Student: What surface does this 89-residue minibinder cover on its target, a Tyr recombinase domain-containing protein from Alphaproteobacteria?

Target: MRVASEPLRLAIILALWTGQRQGDLLRLPWSAYDGQTIRLKQSKTGARVAVPVGAPLKSALDASKKRGPLILMNTRGRPWTANGFRASWRKACMAAEVSGVTFHDLRGTAVLRLFLAGGTEAEIATITGHSLRDVRSILDSHYFCRDPALAQSAITKLEIARAKKEREK

Starting binder: SSRYRGLSRRERRIDREVDREKREIVRILDRYFREDGVHPIDAAILLVMLAVMPWDVEATEELKRRLRALIGAGDANVNDVWVLLPEYN

Predicted starting complex, target first:
């Protein structure tokens, strides 16, 4: 299944590494990106967020050819329409033989990825622009049972904090 | 719609090999996700990511090898699978 949608890949990387809504990503200008941080005002809530750009997203953005004021362009080199973008997403889902998942769901996946990497709910909410209640709701719905790697990560953080405190004496 | 550009015989063969390996990876992950209790939405998103990634034969075989090793260890979570996708981690 060779990818016919290189532009869709950039959109997915943006969503996973920023946790932002489709509508805001499709309208995201290059001027929002300074090489280190993406700054935007969420159209739905009016909230201003500043998202530090992780290395994979930085590499993808820095390698992108700027063809106009917006970061995301469709396969014809034009800004995505909402309908054209949803059609591209649906084709990817059909190719993956999955259903019942929307591009918007990537926002919840970004929350989960940050949490499993050790991010606090407050840090996640600050990045994605969710309320703390919504972050908690997403995390509750994405867990079925205890994750051994998460438990180990928590113990490791405690050991690091203990070690740091001892050195600072 | 203005111009058709057909793939060469070599390019079509490479594309078929990559597609075959991607489907095997999808089956491995689908079995793992059902057994490990990963939330269905997160599993589906990962499968979409795999479907849209630019693969070649060597990268696909290496990912398959790493996934089998990760799953065989028996303590992987969905984030461990994301780590294996270098363009997204």

Tutor: A mostly helical surface, where nonpolar side chains lie among charged and polar ones. All structures and binding outcomes here are computed, with no measurement behind them.

Student: Binder I45, in helix 2, rests against target V101, D105, L106 and T109. Does I to M at position 45 improve binding, or is it a liability?

Tutor: Neither; it's predicted to be neutral, so the start remains the incumbent, our best design so far. Methionine trades target T109 for W89, apparently an even exchange.

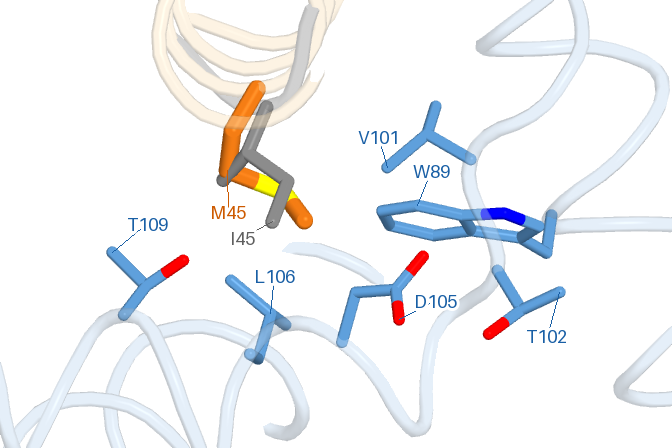
I to M at position 45, with the old side chain gray, the new one orange, and target residues including W89, L106 and T109 blue. In every panel, a dashed line is a polar contact in that particular model; the description keeps to bonds found in a majority of the models.

Student: Binder M53, in a loop, only grazes target R9. Does M to R at position 53 favour binding or disfavour it?

Tutor: Strongly disfavours it in the prediction, which finds no reliable bound arrangement. Repulsion from target R9 may be responsible.

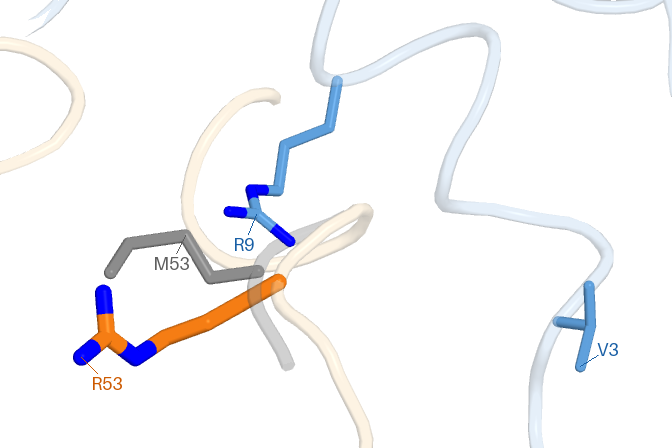
M to R at position 53, with target V3 and R9.

Student: Binder A51, in helix 2, meets target A95 and A96. Which direction does binding move with A to W at position 51?

Tutor: Nowhere; predicted binding stays flat. Tryptophan touches the same two alanines, suggesting that its extra bulk fits but goes unused.

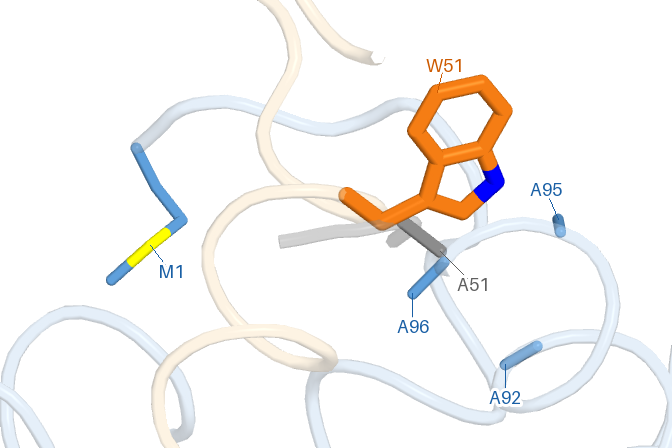
A to W at position 51, with target A92, A95 and A96.

Student: Binder P86, in helix 4, has no lasting target contact. Is P to A at position 86 expected to increase affinity?

Tutor: Yes, an increase is expected, and this becomes the incumbent. Alanine makes no lasting contact either, though binder I41 gains target H142. Removing proline may steady the helix by restoring a backbone hydrogen-bond donor.

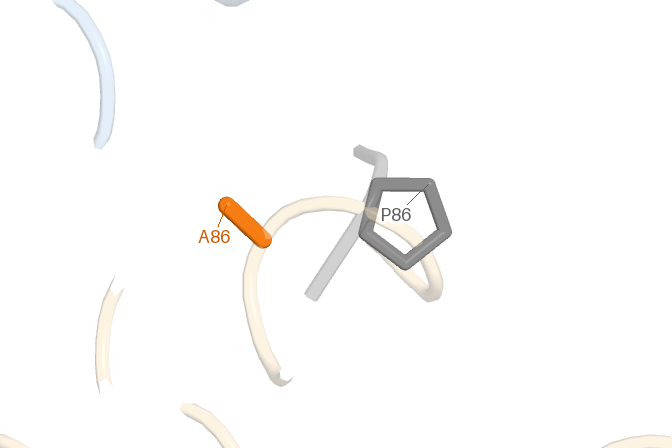
P to A at position 86, with the old binder overlaid on the new pose and no target residue close enough to draw.

Student: Binder D42, in helix 2, hydrogen-bonds to target T109 and H142. Is my colleague right that D to P at position 42 weakens binding?

Tutor: Yes, according to the prediction. Proline touches target L112 but loses both hydrogen bonds. Elsewhere, binder D15 loses its salt bridge to target R2, and binder H39 leaves target H142. The missing carboxylate and a strained helix could both contribute.

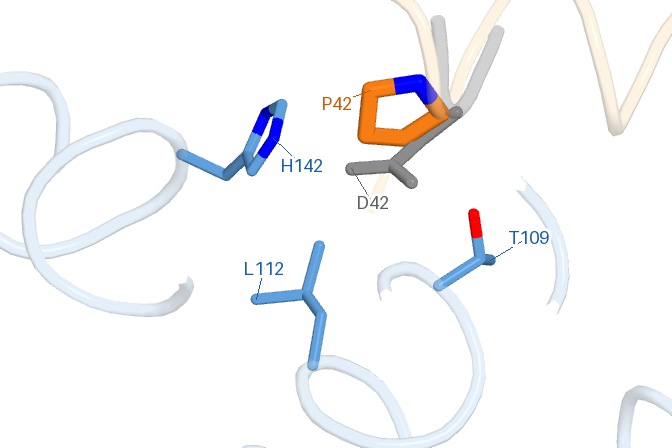
D to P at position 42, with target T109, L112 and H142.

Student: Binder M49, in helix 2, lies against target L16. Does M to R at position 49 improve binding, or is it a liability?

Tutor: It's a severe predicted liability, and no convincing complex emerges. This nonpolar spot probably cannot accommodate a charge.

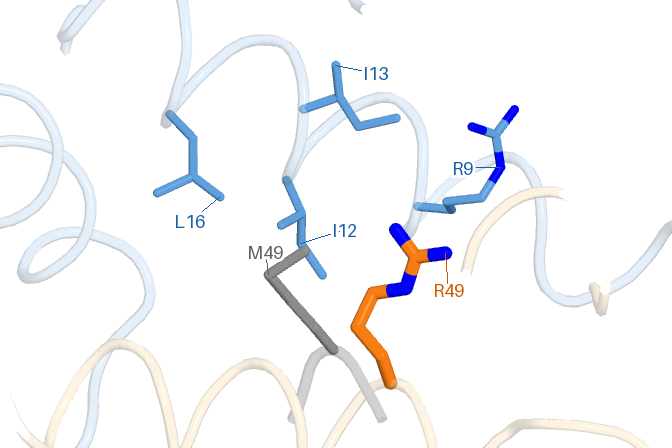
M to R at position 49, with target R9, I12, I13 and L16.

Student: Binder D36, in helix 1, makes no consistent target contact. Does D to N at position 36 favour binding or disfavour it?

Tutor: Favours it, as modelled, so the replacement is kept. Asparagine also lacks a target partner, leaving the gain unexplained by contacts. Shedding a negative charge may help indirectly.

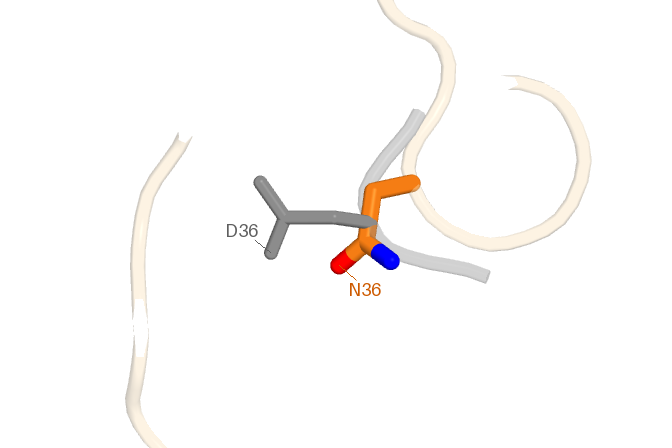
D to N at position 36, with no target residue near enough to show.

Student: Binder loop residue R3 brushes target R2, while binder N36 has no partner. Which direction does binding move with R to G at position 3 plus N to T at position 36?

Tutor: Computed binding stays level, so the incumbent stands. Neither new residue holds a target contact, and binder D15 loses its salt bridge to target R2. Position 36 may simply prefer being uncharged, though this trial cannot separate the two replacements.

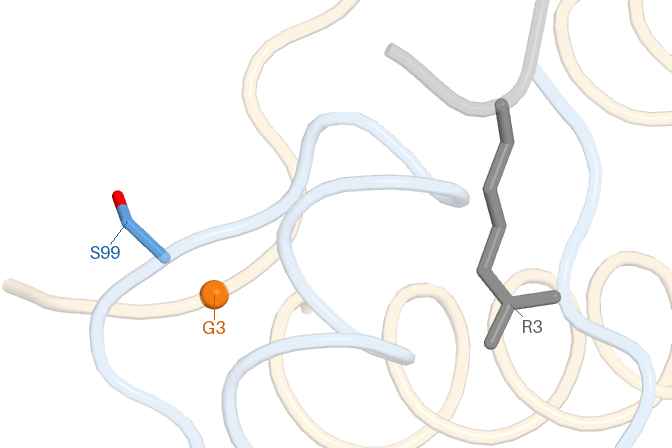
R to G at position 3, with target S99 and the old binder overlaid on the new pose.

Student: Binder H39, in a loop, hydrogen-bonds to target S141 and leans on H142. Is H to R at position 39 expected to increase affinity?

Tutor: No; a large decrease is expected. Yet arginine hydrogen-bonds to target H142 and the S141 backbone, while binder W82 swaps target L112 for L16. These contacts don't explain the drop; perhaps the compact histidine ring fits better than a long, charged chain.

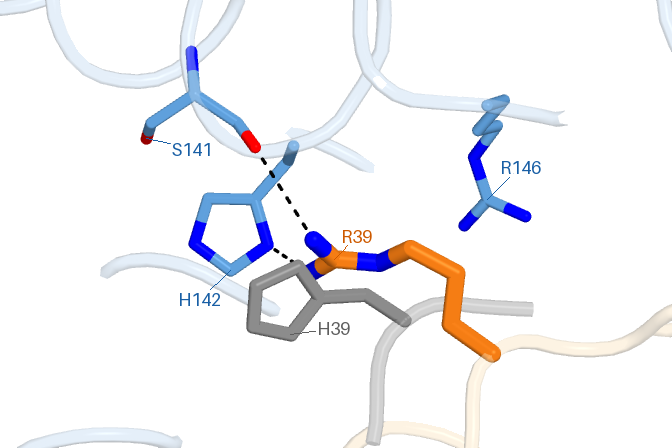
H to R at position 39, with target S141, H142 and R146.

Student: Binder Y4, in a loop, skims target M1. My colleague thinks Y to H at position 4 gives poorer binding than the incumbent. Is that true?

Tutor: No, predicted binding is comparable, and tyrosine stays. Histidine has no persistent contact, so that light touch probably matters little.

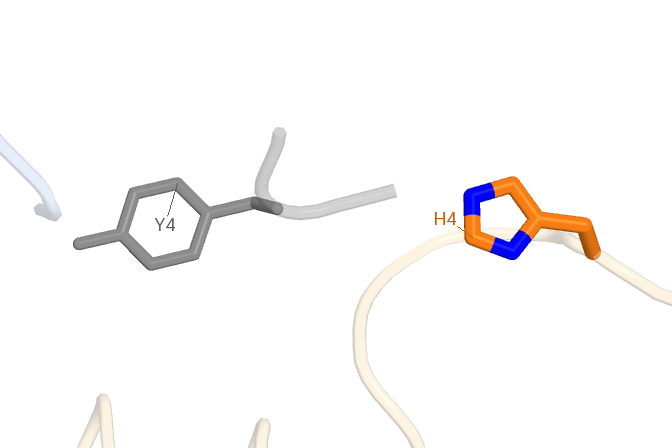
Y to H at position 4, with the old binder overlaid on the new pose and no target residue within drawing range.

Student: Binder D19, in helix 1, just reaches target M1. Is D to R at position 19 an improvement or a liability?

Tutor: Neither; it's modelled as neutral and isn't kept. Arginine finds no steady partner, and the salt bridge from binder D15 to target R2 disappears, apparently at little cost.

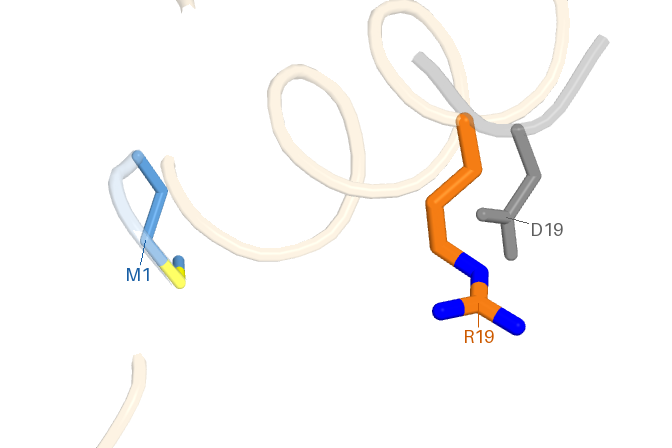
D to R at position 19, with target M1.

Student: Binder D15 itself, in helix 1, lies against target R2 and forms that bridge. Does D to N at position 15 favour binding or disfavour it?

Tutor: Neither, the prediction suggests, so the incumbent holds. Asparagine lets go of target R2. Water may compete well enough that the charge pair is worth little.

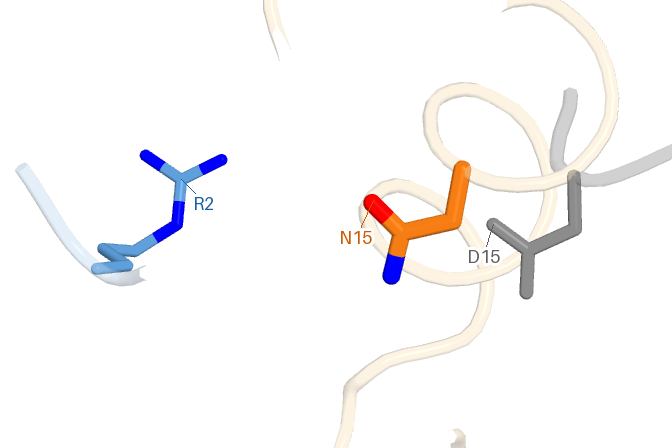
D to N at position 15, with target R2.

Student: In the binder's loops, W55 touches target M1 and R2, and N89 touches target R9. Which direction does binding move with W to D at position 55 plus N to L at position 89?

Tutor: Upward in the prediction, and both join the incumbent. Aspartate keeps target R2, while leucine touches target R9 and I13. Binder V52, N77 and V83 gain target A92, L116 and W17 respectively, though binder I45 loses target V101 and D105. An acid beside arginine and a leucine beside isoleucine both make chemical sense, but neither can be credited alone.

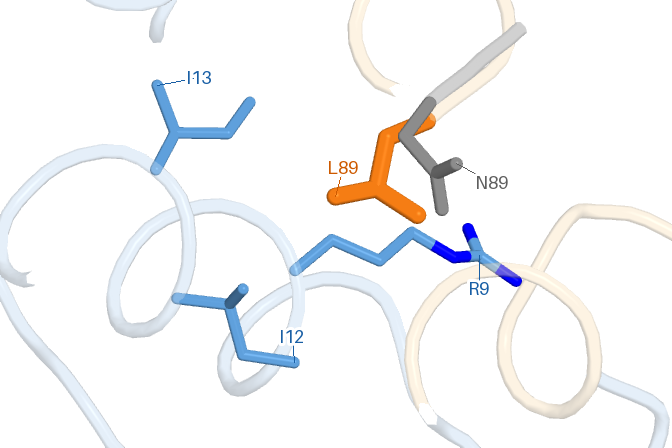
N to L at position 89, with target R9, I12 and I13.

Student: In helix 2, binder A44 meets target V98 and V101, and binder V48 meets target W89, C93 and A96. Is A to V at position 44 with V to M at position 48 expected to increase affinity?

Tutor: No; a large decrease is expected. Valine keeps alanine's partners, and methionine touches target W89, A92, C93 and V98. Binder I45 regains contacts, but binder I41, A51 and V52 lose target V101, A95 and A92 respectively. Extra bulk from either replacement, or both, may unseat the helix.

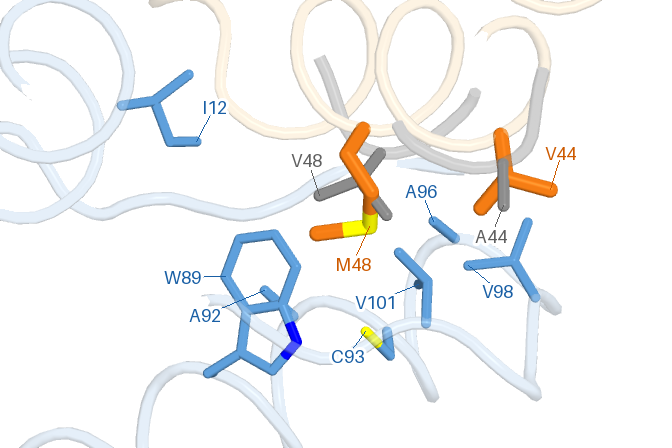
A to V at position 44 and V to M at position 48, with target W89, C93, V98 and V101.

Student: Binder L47, also in helix 2, sits against target V98. Is my colleague right to suspect poorer binding with L to K at position 47?

Tutor: No, computed binding is comparable, and leucine stays. Lysine still touches target V98, plausibly through its hydrocarbon stem with the charge in water. Binder I45 regains target V101 and D105, while binder V83 and A86 lose target W17.

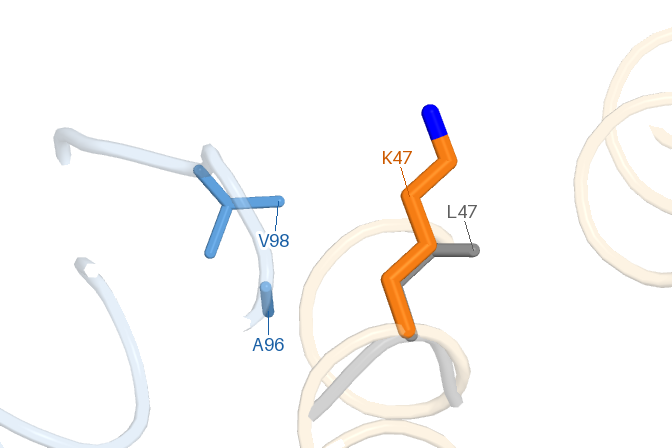
L to K at position 47, with target A96 and V98.

Student: Which design comes out best overall?

Tutor: The one carrying P to A at position 86, D to N at position 36, W to D at position 55 and N to L at position 89. It is predicted to bind far better than the start, with a confidently modelled interface.

Final binder: SSRYRGLSRRERRIDREVDREKREIVRILDRYFRENGVHPIDAAILLVMLAVMPDDVEATEELKRRLRALIGAGDANVNDVWVLLAEYL

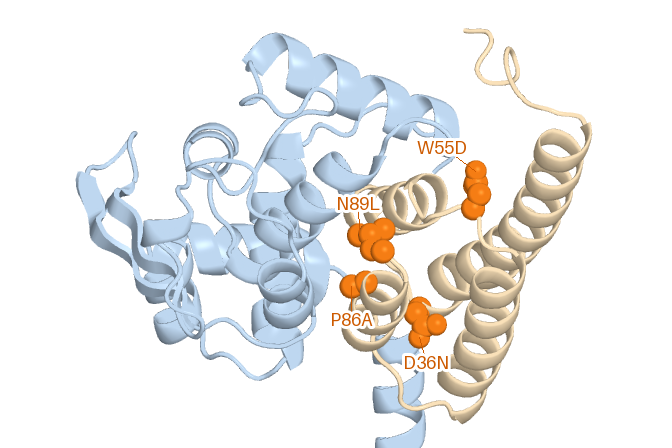
The final complex, with the target pale blue, the binder pale orange and side chains that differ from the start as orange spheres.

Student: So what does this target want from a binder?

Tutor: The predictions favour a nonpolar face on binder helix 2: compact A44 and V48 against target W89, C93, V98 and V101, isoleucine or methionine at position 45, and M49 against target L16. Beside that face, they favour binder H39 against target H142, and binder D42 hydrogen-bonding to target T109 and H142. Binder N79 and W82 cover target R113 and its neighbours, though no trial tests them.

They also favour alanine over proline at binder position 86, an uncharged residue at 36, and aspartate at 55 together with leucine at 89. Binder positions 3, 4, 15, 19, 47 and 51 tolerate the replacements tried. The predictions argue against arginine at 39, 49 or 53, proline at 42, and enlarging 44 and 48 together.